The surface that this nanobody covered on its target, an IS110 family transposase from Alphaproteobacteria, was made of one face of a helix, the end of another, and the loops that followed each. It offered small nonpolar side chains, several acidic ones and stretches of accessible backbone. All structures and binding effects described here were inferred by computation, not observed in experiments.

Target sequence: MFYAALDVSLRSVAVCIIDSDGKVRFERSVPSDVPDLVACLNEFGEPIHQVGLEAGTLTQHLTYGLREAGFDVVCMEARQVAAALSANLH

Starting nanobody: QVQLQESGGGLVEAGGSLRLSCLGSGLISSLLYVGWFRQAPGKEREFVASIYTKGDYINYADSVKGRFTISRDNAKNTVYLQMSSLKPEDTAVYYCAGRPSPNEWVWGQGTQVTVSS

Predicted structure:
């Protein structure tokens, strides 16, 4: 099982894909738009069980675009995203 | 259920060219995504090039930009990878892969490309 965590900024998205053991398998930064984000996730070449990103007005467009591209998107609060990434680094 | 079959691999001298083909048993235009990946012995599989079946959005790995071209021929139900200026480090098994649905990936069996110096 693979999970993607997206850290969305105004101009870019940091993408981190982890396996079920919490090991980082893929890291990349891409422009903050749907086509580049979809291309990035598909470069991994494995099913992604869930894609997590922070809910908000800035990310709503990305959420809809990712769902149209066939990803299971879960919206999280910023503290949940930061905590999940920090815990997996331990 | 879509199946993918690669062809066009072989032995070629450095600086040479090859065209790989990816033929689908069902409509390739129905896939969410079609891409080429490669794997050399003892290395992890790496991305090479991709095309969205809708919108014709194309991406390349930095290592192949300017040398490889991906294209699609819907009439022949085929995606191509035109490889030019080949280098020994391009030697690998090349896989065609695609997404028929959100939670699925389909992979071809692969075609060997060997670039001699």
């Amino acid at each position: 099982m693979f999970y993607a965590a997206l850290d969305v900024s105004l101009r870019s998205v940091a993408v981190c894909i982890i396996d079920s053991d919490g090991k980082v398998r893929f890291e990349r930064s891409v422009p903050s738009d749907v086509p580049d984000l979809v291309a990035c996730l598909n470069e991994f070449g494995e099913p992604i069980h869930q894609v997590g990103l922070e809910a908000g007005t800035l990310t709503q467009h990305l959420t809809y675009g990712l769902r149209e591209a066939g990803f299971d998107v879960v919206c999280m609060e910023a503290r949940q995203v930061a905590a999940a990434l920090s815990a997996n680094l331990h | 259920q879509v199946q993918l079959q690669e062809s066009g691999g072989g032995l070629v001298e450095a600086g040479g060219s090859l065209r790989l083909s990816c033929l689908g048993s069902g409509l390739i235009s129905s896939l969410l995504y079609v891409g080429w990946f490669r794997q050399a012995p003892g290395k992890e599989r790496e991305f090479v090039a991709s095309i969205y079946t809708k919108g014709d959005y194309i991406n390349y790995a930095d290592s192949v930009k300017g040398r490889f071209t991906i294209s699609r021929d819907n009439a022949k139900n085929t995606v191509y990878l035109q490889m030019s200026s080949l280098k020994p480090e391009d030697t690998a098994v090349y896989y065609c892969a695609g997404r028929p649905s959100p939670n699925e990936w389909v992979w071809g069996q692969g075609t060997q490309v060997t670039v001699s110096s």

Residues were numbered sequentially along each chain, not by an antibody scheme. At the start, the binder's Y33, Y52, Y57 and N59 lay along the target helix running from P35 to E43. Its framework residues F37, R45 and F47 met the helix end and the next loop, while R99 and W105 in CDR3 reached from target N42 to the two loops.

The first design combined N59->R in CDR2 with R99->S. N59 had rested on target A39, while R99 had hydrogen-bonded to target N42 and the backbone of A69 and G70, and leaned on F71. The design ranked worse than the start and had no reliable pose. Serine was probably too short to span those partners, though the other replacement may have contributed.

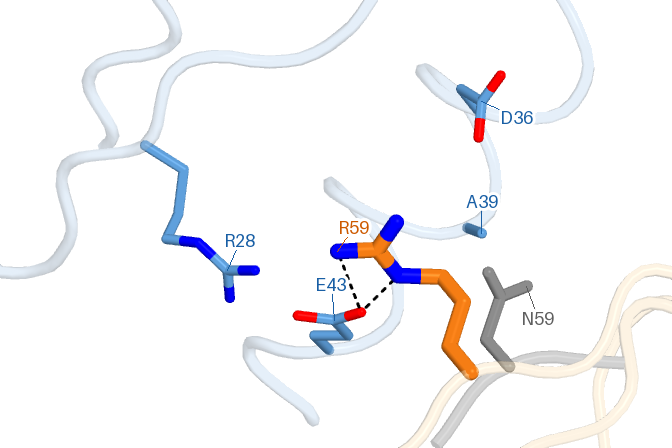
N59->R near target R28, D36, A39 and E43, with the old side chain gray, the new one orange and target residues blue. Each close-up shows one of several predicted models, with close polar atoms joined by dashes; only those that persist from model to model count as bonds in the text.

Next came Y33->K, Y57->Q, N59->D and R99->N. Besides the contacts just described, these involved Y33 against target N42, and Y57 against target P35 with a hydrogen bond to D36. Predicted affinity fell sharply, and no dependable pose emerged. Losing two rings and the arginine plausibly removed too much contact surface.

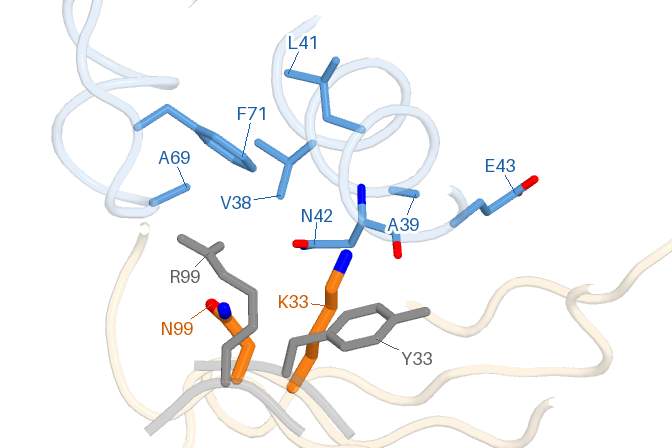
R99->N and Y33->K laid onto the earlier pose, near target N42, E43, A69 and F71.

The third design carried L32->I, Y52->N, Y57->I and R99->G. L32 in CDR1 had grazed target A69, and Y52 had covered target V38, beside the patch under Y57. By the model, it was far less likely to bind than the start. It could not be placed reliably, perhaps because the helix lost its aromatic cover and glycine offered no side-chain bonds.

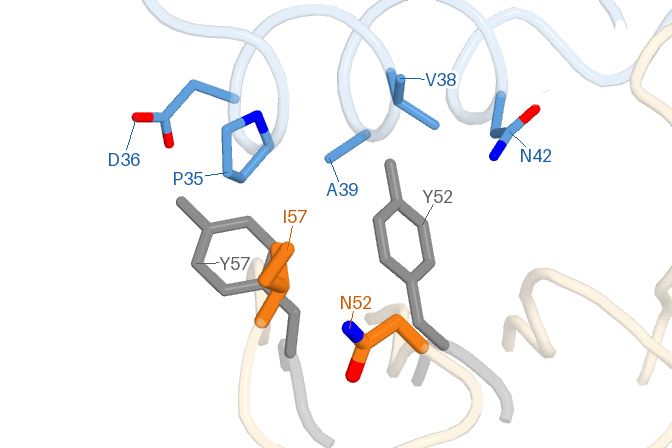
Y57->I and Y52->N near target P35, D36, V38 and A39.

Y33->H and N103->S altered the ring on target N42 and a CDR3 residue that brushed target P47. The pair scored far below the start, without a trustworthy pose. Given the light contact at 103, the smaller, more polar ring at 33 was the likelier cause.

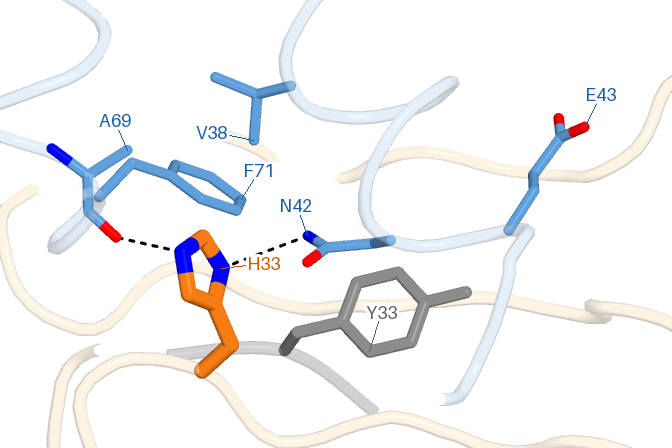
Y33->H near target V38, N42 and E43.

P102->A and N103->T changed neighbors in CDR3, where proline had pressed on target G70 and asparagine had skimmed P47. Predicted affinity rose, and both were carried forward in the best design so far. A102 only grazed target I48 and G70, and T103 grazed P47, so the contacts did not explain the gain. Removing proline may have let the loop settle more comfortably.

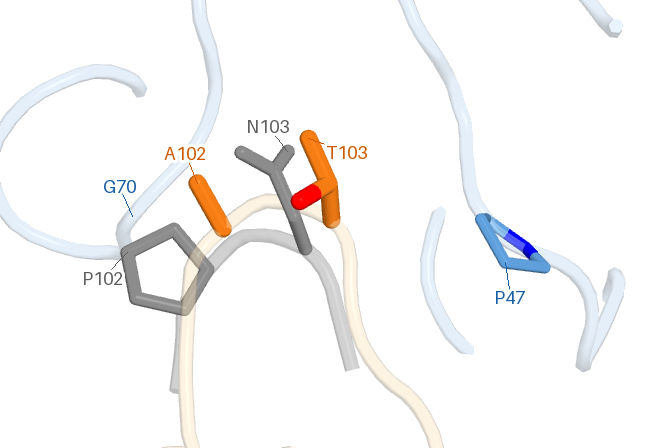
P102->A and N103->T beside target P47 and G70.

To that background were added L32->K, Y33->F, G55->D and I58->T. L32 had lightly met target A69 and G70, Y33 had covered N42, and the other two had no lasting contact. This design ranked worse. K32 sat against target A69 and G70, F33 stayed on N42, and binder N59 gained a hydrogen bond to target E43. However, binder Y52 left target V38 and R99 lost its bond to the G70 backbone, losses that may have outweighed the gains.

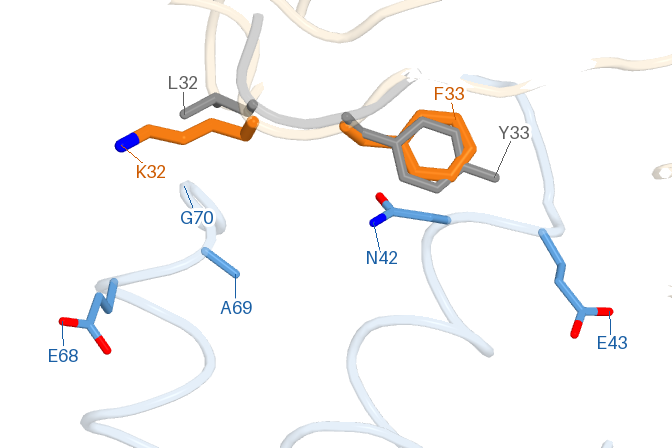
L32->K and Y33->F near target N42, A69 and G70.

Another design joined L32->N and Y33->T with A102->H and T103->V. Y33 had lain on target N42, while the others had only skirted A69, G70, I48 and P47. It scored below the best design so far. New hydrogen bonds linked binder N32 to the target's A69 backbone, T33 to N42, N59 to E43, and the H102 backbone to that of G70. Binder R99 again lost its bond to G70, suggesting that added polar contacts need not compensate for disturbing an existing one.

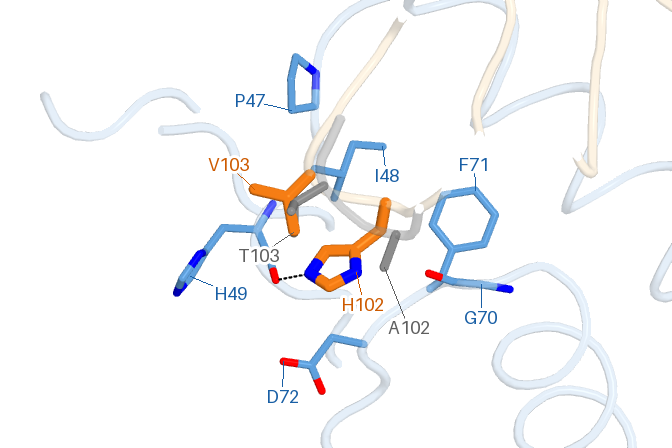
A102->H and T103->V near target P47, G70, F71 and D72.

L32->W, Y52->R, T103->A and W105->H followed. L32 and T103 had made glancing contacts, and Y52 had met target V38 and A69. W105 had spread across target N42, G45, E46 and P47, bonding to the E46 backbone. Predicted affinity fell steeply, leaving no credible pose. Histidine probably could not cover the loop as tryptophan had, although its effect was not isolated.

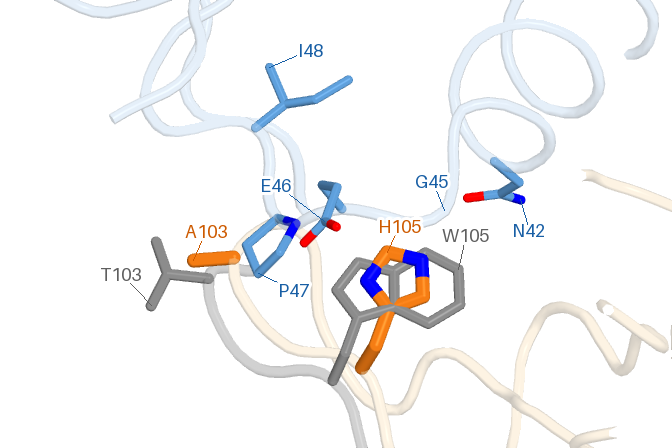
W105->H and T103->A beside target N42, G45, E46 and P47.

The set L32->I, Y33->N, Y52->F and A102->L changed the rings on target N42 and V38, plus two light contacts around G70. It ranked far worse than the best design so far. With no reliable pose the cause stayed uncertain, but losing the ring at 33 was one candidate.

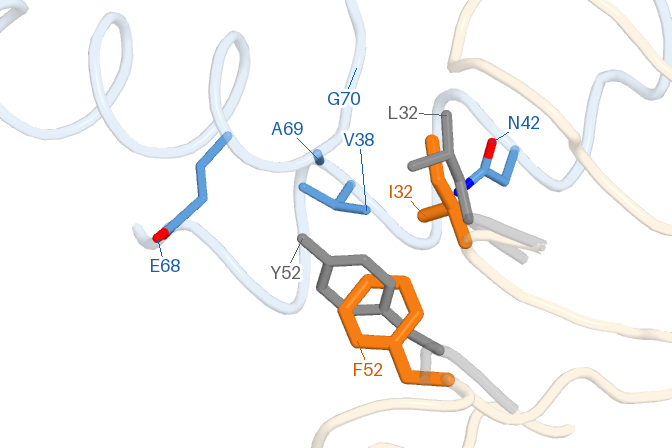
Y52->F and L32->I laid onto the earlier pose, near target V38, A69 and G70.

L32->Q, Y33->F, Y57->F and R99->K involved residues facing target A69, N42 and P35, along with the arginine's bridge from helix to loop. The model made this design far less likely to bind and gave it no settled pose. Lysine kept the charge, so the arginine's flat group of hydrogen-bond donors may have been what was missed.

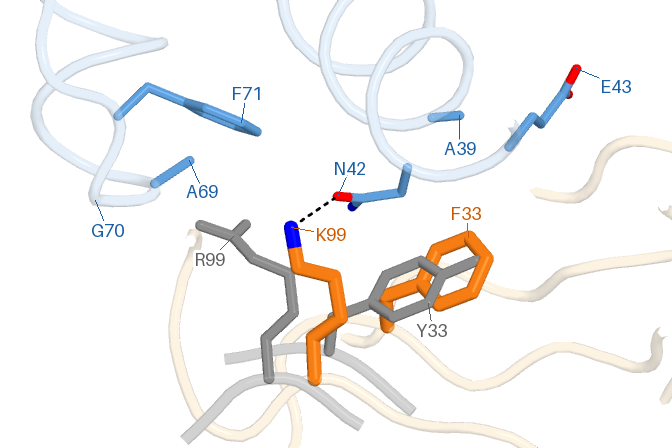
R99->K and Y33->F near target N42, A69, G70 and F71.

K54->P was then paired with R99->N. K54 in CDR2 had formed a salt bridge with target E68, and R99 had tied N42 to A69 and G70. Predicted affinity fell. P54 made no lasting contact, and N99 kept only the bond to N42. Binder A102 gained a backbone bond to target I48 and contact with F71, but W105 lost its bond to E46. Asparagine seemed too short to bridge the site.

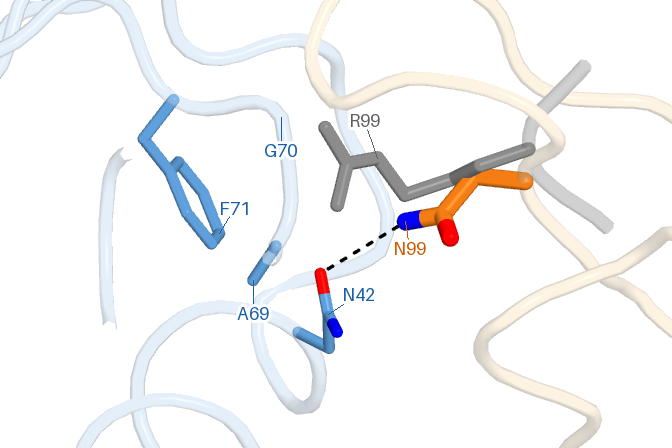
R99->N near target N42, A69, G70 and F71.

Y57->I and W105->Y replaced the ring on target P35 and the one spanning N42 and the G45 to P47 loop. The design scored far below the best design so far and lacked a dependable pose. Either site may have needed the broader flat surface it had before.

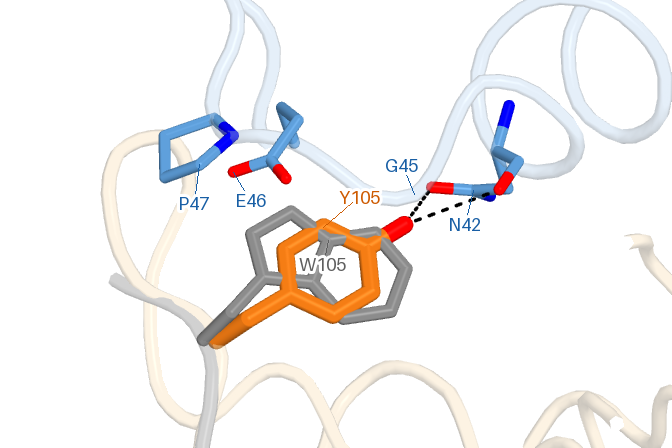
W105->Y beside target N42, G45, E46 and P47.

Y33->K and R99->L changed two residues that converged on target N42. This pair ranked far worse, and its placement was unresolved. Leucine could not supply the arginine's hydrogen bonds, and lysine was probably a poor substitute for a ring.

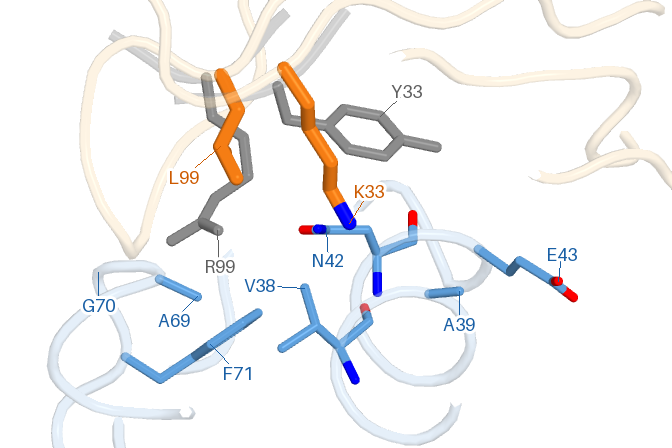
R99->L and Y33->K laid onto the earlier pose, near target N42, A69, G70 and F71.

L32->Y, Y33->F, K54->P and G55->D came next. L32 had brushed target A69 and G70, Y33 had covered N42, K54 had paired with E68, and G55 had no steady partner. Predicted affinity rose sharply, and all four were carried forward. Y32 lay against target A69 and G70, F33 held N42, P54 rested on E68 without the salt bridge, and D55 stayed clear. Binder Y52 gained contact with target A39 and a bond to the P35 backbone, while N59 bonded to E43. The other three replacements had each appeared in designs that ranked worse, which pointed toward Y32 filling out a loose contact while sparing R99, though the combination may have been essential.

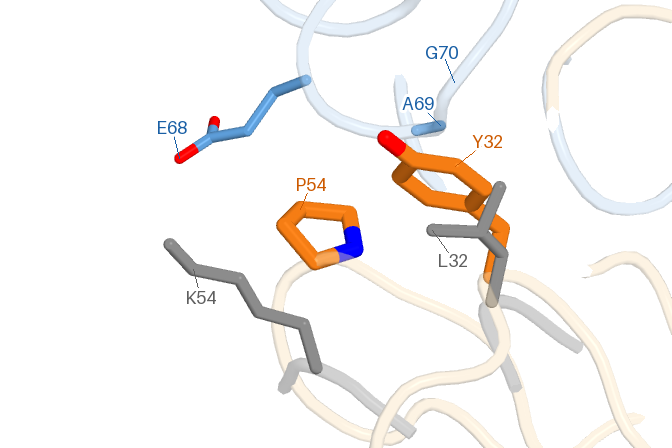
L32->Y and K54->P beside target E68, A69 and G70.

From there, Y32->N, F33->Y, P54->N and S101->H altered the contacts with target A69, G70, N42 and E68, S101 having only grazed G70. By the model, binding became far less likely. The nanobody adopted a different pose, with Y33 bonded to target E46, N54 just reaching K23 and R25, and N32 and H101 making no steady contact. Losing the packing around target E68 to G70 may have released the earlier arrangement.

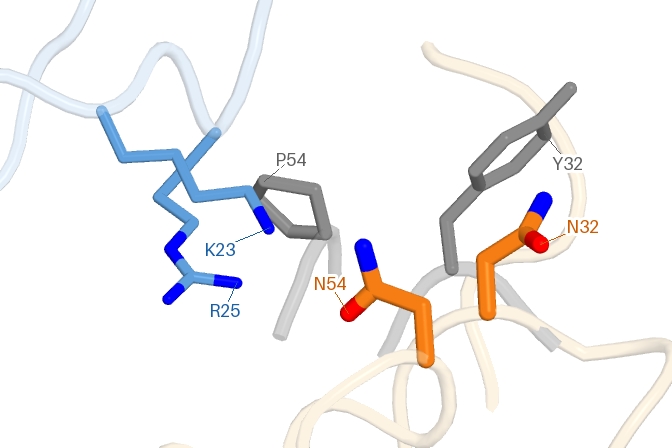
P54->N and Y32->N, with the old binder laid onto the new pose, near target K23 and R25.

Y57->I, R99->Y, A102->T and W105->F changed the ring on target P35, the arginine bridge, an alanine that by now bonded backbone to backbone with G70, and the cover over G45 to P47. The design scored far below the best design so far, with no reliable pose. Tyrosine and phenylalanine probably could not reproduce the hydrogen bonds of arginine and tryptophan.

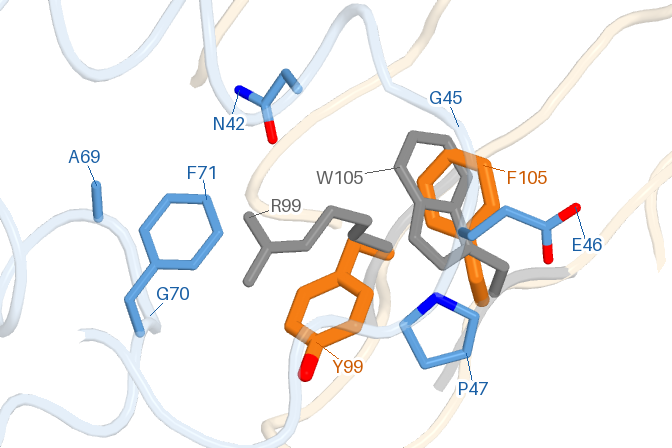
R99->Y and W105->F laid onto the earlier pose, near target N42, E46, P47, G70 and F71.

The best design overall combined L32->Y, Y33->F, K54->P, G55->D, P102->A and N103->T. It ranked far better than the start, and its interface was predicted with moderate confidence.

Final sequence: QVQLQESGGGLVEAGGSLRLSCLGSGLISSLYFVGWFRQAPGKEREFVASIYTPDDYINYADSVKGRFTISRDNAKNTVYLQMSSLKPEDTAVYYCAGRPSATEWVWGQGTQVTVSS

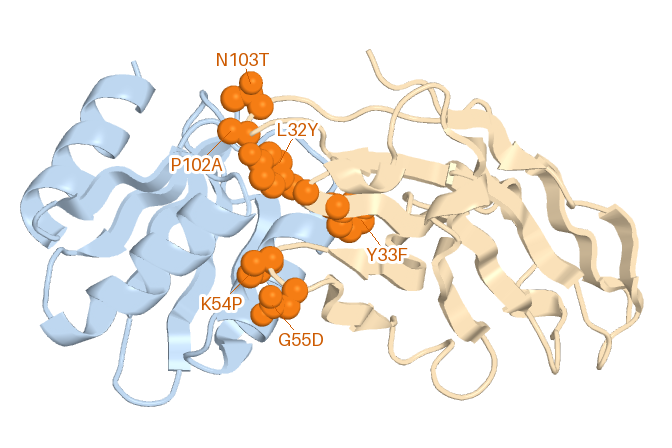
The final complex, with the target pale blue, the binder pale orange and side chains that differ from the start as orange spheres.

The predictions favored a binder that surrounded target N42 and hydrogen-bonded to the backbone of the adjoining loops. Arginine at 99 and tryptophan at 105 did both, and every design that replaced either fared worse, although always alongside other replacements. Aromatic side chains suited the surrounding surface, with tyrosine at 32 over target A69 and G70, phenylalanine or tyrosine at 33 on N42, and tyrosines at 52 and 57 near P35. Binder N59 and R45 supplied polar partners for target E43 and E46, while alanine at 102 and threonine at 103 were favored as a pair. The changes to avoid, by these predictions, were shortening the arginine, shrinking the tryptophan and trading the rings for small polar or flexible charged side chains, even where new hydrogen bonds resulted.